The target was interleukin-18, with the sequence: MAAMSEDSCVNFKEMMFIDNTLYFIPEENGDLESDNFGRLHCTTAVIRNINDQVLFVDKRQPVFEDMTDIDQSASEPQTRLIIYMYKDSEVRGLAVTLSVKDSKMSTLSCKNKIISFEEMDPPENIDDIQSDLIFFQKRVPGHNKMEFESSLYEGHFLACQKEDDAFKLILKKKDENGDKSVMFTLTNLHQS

The starting design was an 86-residue minibinder, with the sequence: SYFELAEDFTVLIQFPDGSEAYYTVEDMEIEEEYDEDNGIYIFDIRLRLVNADDERYIFDVFALVQERGDRLHTLYIQGKLRRVDN

Co-folded model of the target and the binder:
């Protein structure tokens, strides 16, 4: 039996509001060579879990720590997450990579379901949307909180989990009912 | 704000295959960020849509809009539409 539920991802060249109707006009088919599957833009942010603990990249291991605003600022660049946004064709959220830059760039990887920051530049282009570097950023309905689903391990999300005496960023299969361990707040950082 | 829309509006989506779809909006959530260094607005919009057959959809729109002088220039708009089971 054919399913009539169709997910679609469309690139639009414009939006127009005319006579109380918001129009979305698609890009023309002949513009495919101008549609690079690469980086769109980046932002910098502080990432906090549901308990307001700040994500801190200790060498290669991301952990969450209780920090005042002064502590957070003093811990830069290890608390300054660079979020790169990518053009894609998937309906699973906004494709992103997450990096920190101390002296060198390190990019978040979930290779073999193990979360670590690896010394590497984020990709310029997405050759394969299913990647240990690509996450789908999703907004939690009715909230300003975000979830990050692995593009490679479907149903697996970035999460905060207490392991021994540390709160670690891990990859886990999302629990069904309001799993708060996968919910994060992003505070945009501005520099001028 | 770039998106000061009336709550009771219609959405028309034209698809690359030439088809069109009309929806009424049940709910709209907008997140707006501004990158001062590059003069870029970043919009993350979620529209809860319903068509004439009472079928419901989530339409997630991501947009980058750059200030160029006293004008706005759209750099990128992507919409991800999915049907929601009731």
């Amino acid at each position: 039996m054919a399913a009539m539920s169709e997910d679609s991802c469309v690139n639009f060249k414009e939006m127009m509001f005319i006579d109380n109707t918001l129009y979305f006009i698609p890009e023309e088919n002949g513009d495919l060579e101008s549609d690079n599957f690469g980086r769109l833009h980046c932002t910098t942010a502080v990432i906090r879990n549901i308990n307001d603990q700040v994500l801190f990249v200790d060498k290669r291991q991301p952990v969450f720590e209780d920090m005042t605003d002064i502590d957070q600022s003093a811990s830069e660049p290890q608390t300054r997450l660079i979020i790169y946004m990518y053009k894609d064709s998937e309906v699973r959220g906004l494709a992103v990579t997450l990096s920190v830059k101390d002296s060198k760039m390190s990019t978040l990887s979930c290779k073999n379901k193990i979360i670590s920051f690896e010394e590497m530049d984020p990709p310029e282009n997405i050759d394969d949307i299913q990647s240990d570097l690509i996450f789908f950023q999703k907004r939690v309905p009715g909230h300003n909180k975000m979830e990050f689903e692995s593009s490679l391990y479907e149903g697996h999300f970035l999460a905060c989990q207490k392991e021994d005496d540390a709160f670690k960023l891990i990859l886990k299969k999302k629990d069904e009912n309001g799993d708060k361990s996968v919910m994060f707040t992003l505070t945009n950082l501005h520099q001028s | 704000s770039y998106f000061e829309l009336a709550e009771d509006f219609t959405v028309l989506i034209q698809f690359p295959d030439g088809s069109e779809a009309y929806y009424t909006v049940e709910d709209m959530e907008i997140e707006e960020e501004y990158d001062e260094d590059n003069g870029i607005y970043i919009f993350d919009i979620r529209l809860r849509l319903v068509n004439a057959d009472d079928e419901r959809y989530i339409f997630d729109v991501f947009a980058l809009v750059q200030e160029r002088g006293d004008r706005l220039h759209t750099l990128y708009i992507q919409g991800k539409l999915r049907r929601v089971d009731n």

Every structure and binding outcome described here was computed rather than measured.

In the first round, the Q14W and F59G variant was predicted to bind far more weakly than the template, the best design so far. Binder Q14 had formed a backbone hydrogen bond with target F24 and rested against I25 and P26, while binder F59 had covered target F12 and F24. The variant had no reliable pose. Either the bulk of tryptophan or the loss of an aromatic ring from a strand could have been responsible.

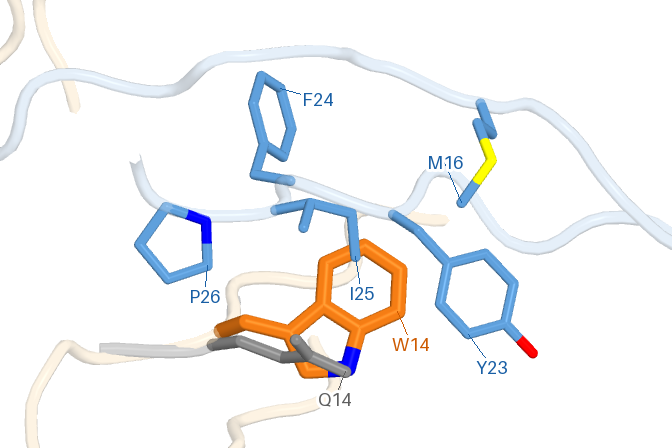
Q14W on the template's pose near target F24, I25 and P26, with the old side chain gray, the new one orange and target residues blue. Dashes in these pictures mark polar contacts in a single prediction; the text counts only contacts that most of the models share.

With L12Y and V61Y, the binder was expected to engage the target less readily. Binder L12 had paired its backbone with target L22 and F24 and touched Y23, and binder V61 had met target F24. No dependable pose emerged, so crowding by either tyrosine remained conjecture.

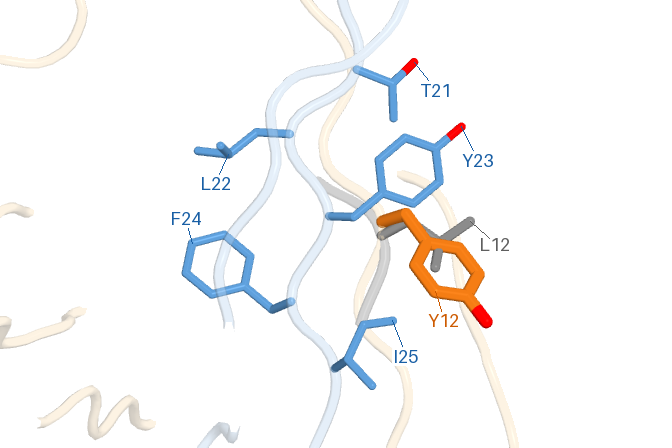
L12Y beside target T21 to I25.

L12F and I42Q moved predicted binding upward. Phenylalanine kept the backbone pairing and the contact with target Y23, and also reached I25, suggesting that a larger nonpolar side chain suited this strand. Binder position 42, previously against target H41, now only grazed H41, T43 and M85. Neither mutation was isolated, and both entered the template.

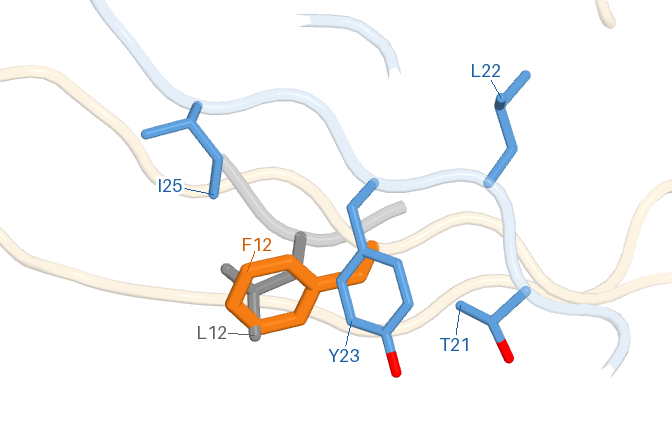
L12F beside target T21, L22, Y23 and I25.

F12L and F62H rendered the binder less potent in the prediction. The return to leucine gave up target I25. Binder F62 had lain against target M85 and L94, whereas the more polar histidine held no lasting contact. Either loss could have contributed.

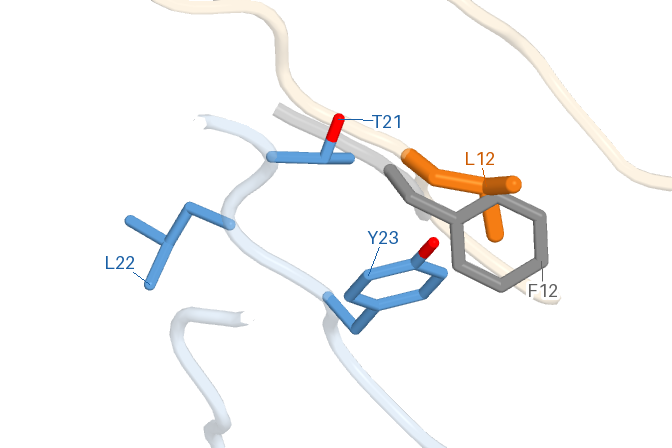
F12L near target T21, L22 and Y23, with the template laid onto the new pose.

F62L alone made the binder computationally inferior to the template. Leucine also failed to hold target M85 and L94, the pose moved, and binder D35 and I40 left target H41. Hydrophobicity alone was apparently insufficient at position 62, where the reach and flat face of phenylalanine seemed to matter.

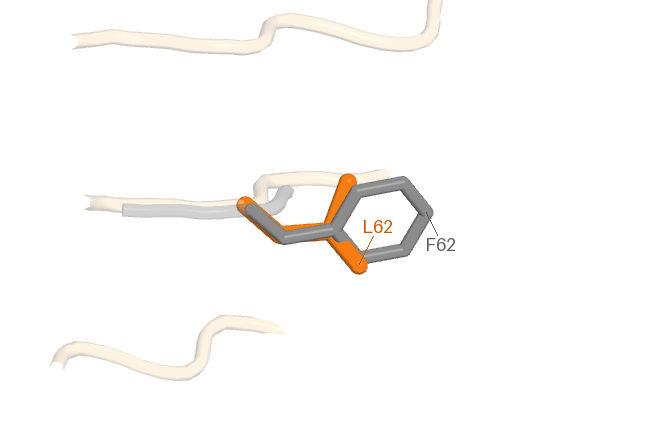
F62L with the template laid onto the new pose and no target residue near enough to draw.

D17I together with I77Y appeared to hurt modelled binding severely. Binder D17, in a loop, had only brushed target M1. Binder I77 had bonded to the backbone of target F12 and nestled against F12, E14 and M15. A large ring might have disturbed that strand pairing, but without a credible pose the cause stayed unresolved.

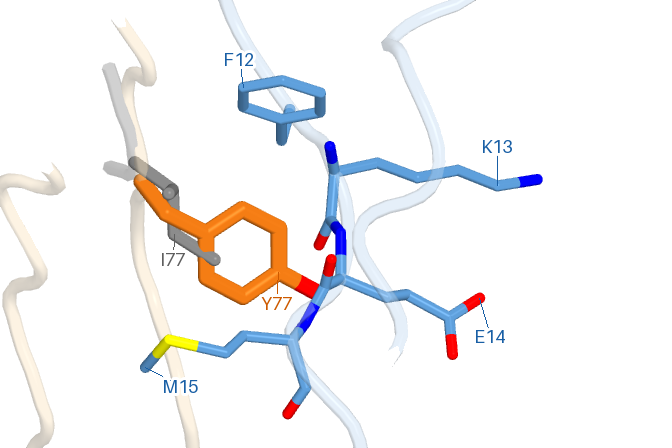
I77Y on the template's pose beside target F12 to M15.

The D37E and R46E variant was predicted to bind more tightly than the template. Binder loop position 37 made no persistent contact in either form. Binder R46, however, had placed a positive charge near target R139, whereas glutamate lay against R139 and hydrogen-bonded to the backbone of G142. Relief of charge repulsion was the likeliest explanation, and both mutations were retained.

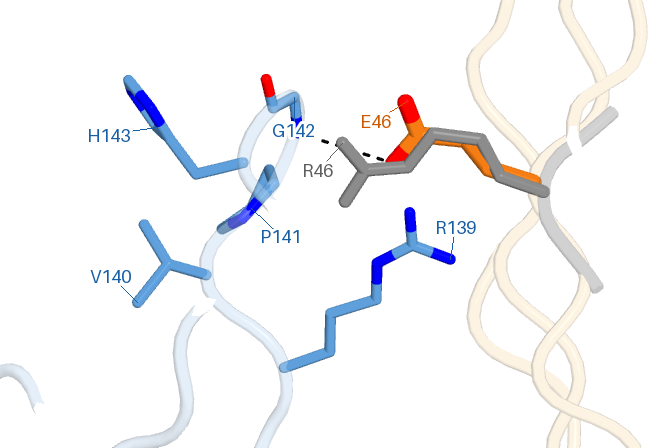
R46E beside target R139 to H143.

Carrying L64W and Y76S, the binder was expected to engage the target much less readily. Binder L64 had contacted target L40, H41 and M85, and binder Y76 had contacted L40, K87 and L94. Neither replacement kept a stable contact, the pose shifted, and binder F62 lost target M85. Enlarging one side chain while truncating the other probably dismantled this largely hydrophobic cluster.

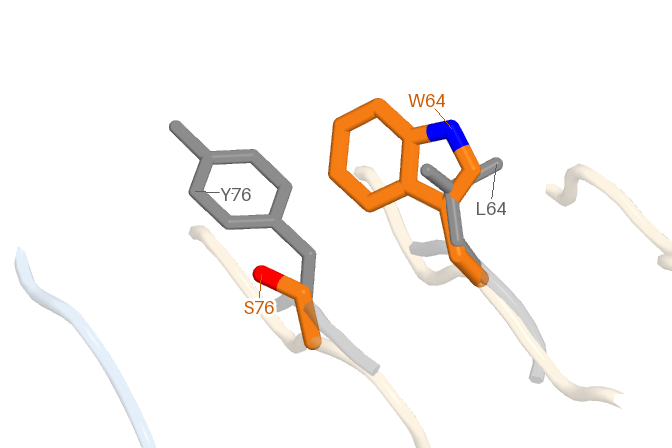
L64W and Y76S with the template laid onto the new pose and no target residue near enough to draw.

For Y76F and K80R, the direction of predicted binding was upward. Without its hydroxyl, binder position 76 kept target L40 and L94 but released K87. Arginine at binder position 80 preserved the lysine's contacts with target D7 and C9 and added a salt bridge to D7. Both the nonpolar ring and the charge pair plausibly suited their surroundings, and the mutations were carried forward together.

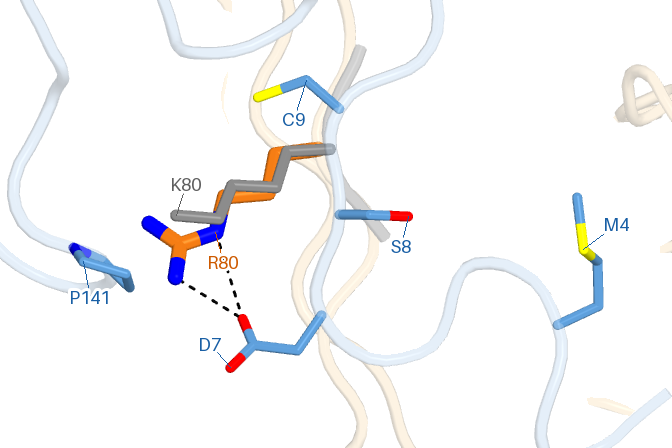
K80R near target M4, D7, S8, C9 and P141.

E46F and L64W left the binder far less potent by computation. Phenylalanine scarcely reached target R139, forfeiting the salt bridge that binder E46 had made there and its hydrogen bond to G142. Tryptophan this time kept target L40, H41 and M85, although binder I40 and F62 lost their hold on H41 and M85, respectively. Lost charge pairing and local crowding were both possible causes.

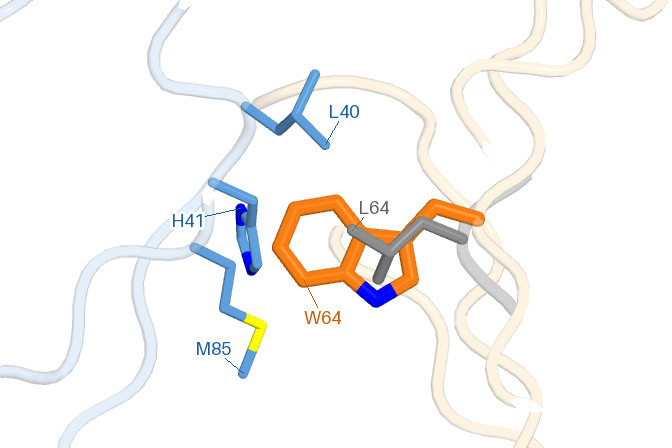
L64W beside target L40, H41 and M85.

Y57R was predicted to make the binder greatly inferior to the template, and it yielded no reliable pose. Binder Y57 had held no consistent target contact, so the contacts did not explain the result. This strand residue may have supported the binder's own fold.

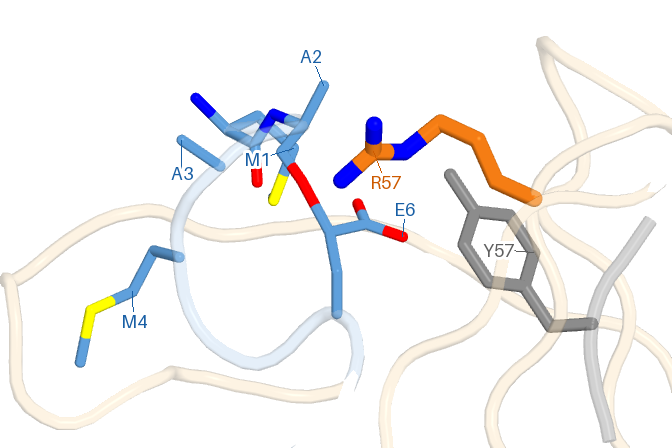
Y57R on the template's pose near target M1 to M4 and E6.

R82T seemed to help modelled binding and joined the template. Both side chains touched target P141, but binder F3, L81 and R83 gained contacts with target L22, M4 and E6, respectively. The benefit was presumably indirect, perhaps because threonine favors strand geometry or because a positive charge was removed near the target's basic K138 and R139.

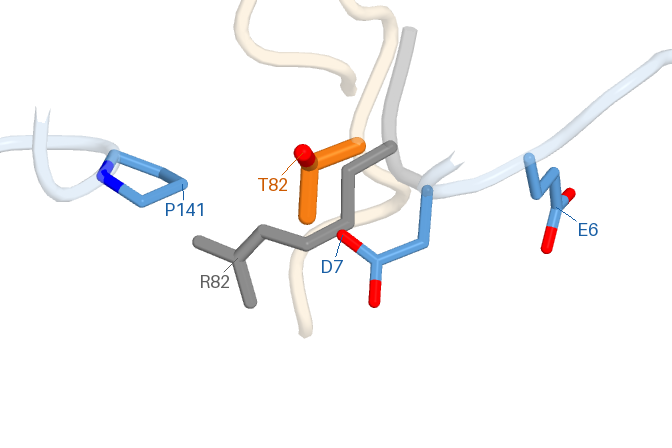
R82T near target E6, D7 and P141.

The P16V and F59I variant bound more weakly than the template in the prediction. Binder P16 had sat against target V10 and P26, while valine merely skimmed P26 and E27. Isoleucine at binder position 59 kept target F12 but lost F24. Proline's loop rigidity, phenylalanine's span across the aromatic pair, or both may have been needed.

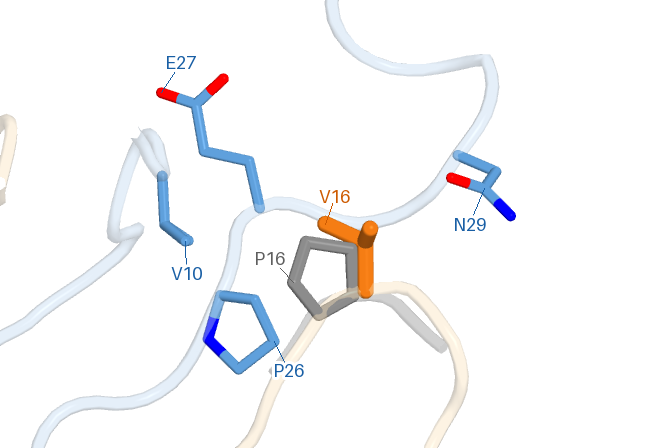
P16V near target V10, P26, E27 and N29.

With Q14I and L64M, the binder was expected to engage the target far less readily. Isoleucine preserved the backbone bond to target F24 and the contact with P26. Methionine kept H41 but lost L40 and M85, which made binder position 64 the stronger suspect, although the mutations were not separated.

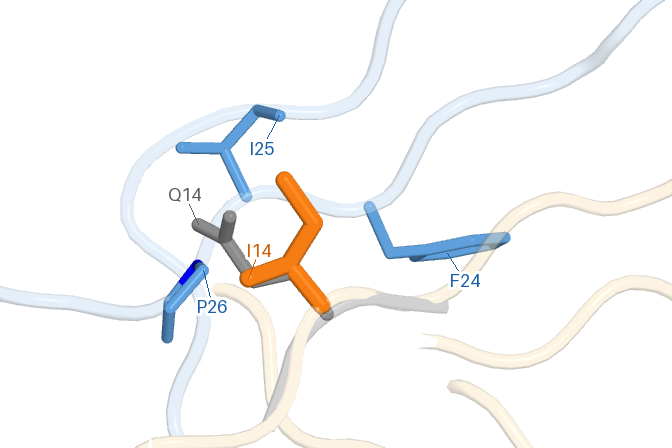
Q14I beside target F24, I25 and P26.

D8N and I77E moved predicted binding in neither direction, and the template stood. Binder loop position 8 kept its backbone hydrogen bond to target N20. Glutamate at position 77 retained the pairing with target F12 and the contacts with F12, E14 and M15, adding a hydrogen bond to the M15 backbone. Elsewhere, binder E29 and E46 lost contacts with target R139, so gains and losses may have cancelled.

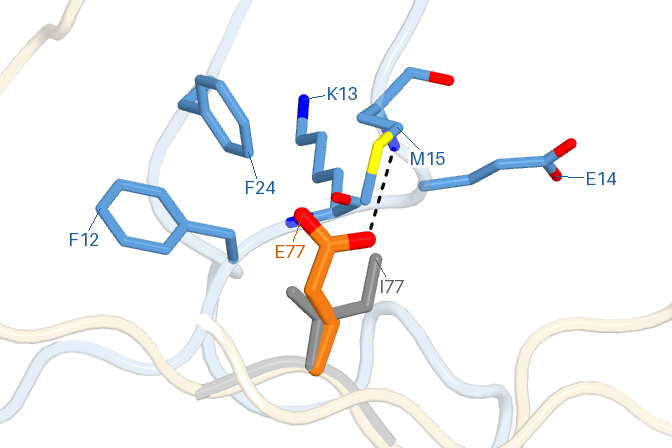
I77E near target F12 to M15 and F24.

E37L and F62Y lowered the binder's computed potency. Binder position 37 again had no lasting contact. Tyrosine kept target L94 but lost M85, and binder E29 and E46 lost their bonds to target R139 and G142. Consistent with the histidine and leucine variants, the M85 and L94 patch appeared to prefer an unsubstituted phenyl ring.

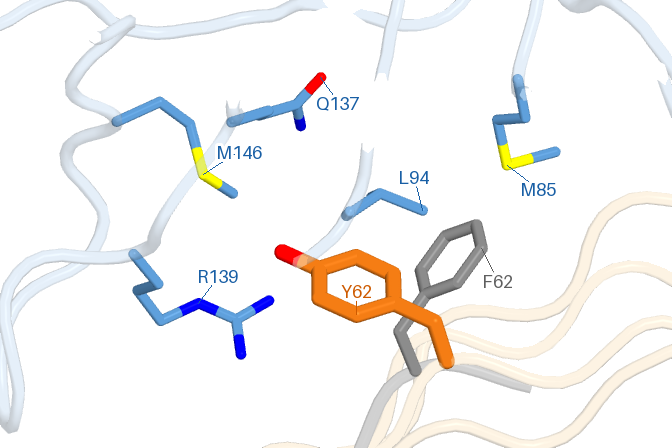
F62Y near target M85, L94, Q137, R139 and M146.

Q14E left the binder on par with the template in the prediction and was not adopted. The backbone bond to target F24 and the contact with P26 both persisted, suggesting that this position accepted a charge on a side chain of the same shape.

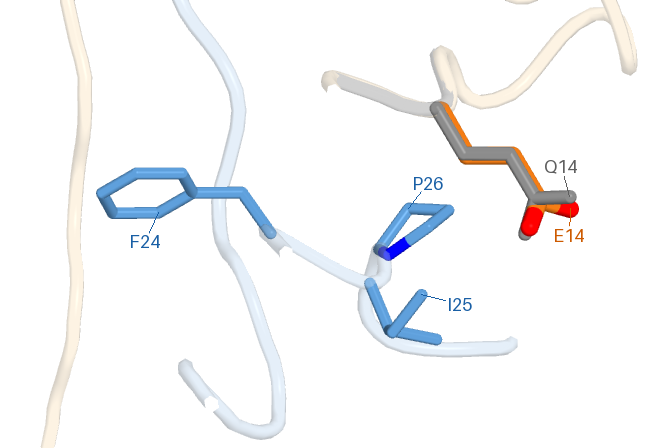
Q14E beside target F24, I25 and P26.

F9N appeared to damage modelled binding severely. Binder F9, in the loop before the first strand, had lain against target F17, N20 and L22. Asparagine held none of these, and binder D8 and T10 lost their backbone hydrogen bonds to N20. The ring probably both covered a hydrophobic patch and anchored the adjacent strand pairing.

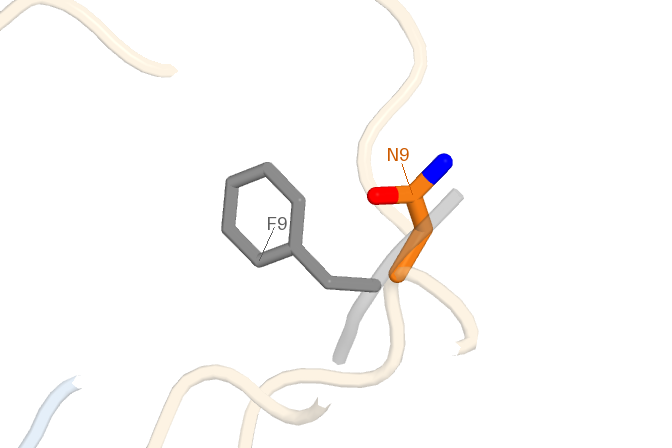
F9N with the template laid onto the new pose and no target residue near enough to draw.

The best design overall came from the R82T round and carried L12F, D37E, I42Q, R46E, Y76F, K80R and R82T. It had a confidently modelled interface and was predicted to bind far better than the starting design.

Its sequence was: SYFELAEDFTVFIQFPDGSEAYYTVEDMEIEEEYDEENGIYQFDIELRLVNADDERYIFDVFALVQERGDRLHTLFIQGRLTRVDN

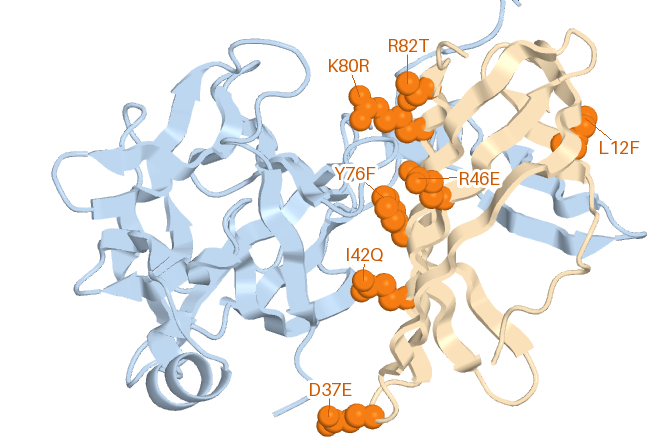
The final complex, with the target pale blue, the binder pale orange and side chains differing from the start as orange spheres.

Taken together, the predictions favored a binder that paired backbones with the target, through positions 10, 12 and 14 along target N20 to F24, and through 77, 79 and 81 along target D7 to F12. Around these strands they favored well-fitted nonpolar side chains. The clearest cases were binder F9 against target F17 and L22, and F62 against M85 and L94. Evidence from paired mutations supported binder F12 by target Y23, F59 over target F12 and F24, L64 against L40, H41 and M85, and F76 against L40 and L94. Complementary charge was also preferred, with glutamate at binder position 46 facing target R139 and arginine at 80 facing D7, as was threonine over arginine at 82.

The predictions tolerated glutamate at binder position 14 and, alongside D8N, at 77. They argued against asparagine at 9, arginine at 57 and every replacement tried at 62. Less certainly, they discouraged tryptophan or methionine at 64, smaller side chains at 59, serine at 76, large rings at 14, 61 or 77, and a positive charge facing target R139.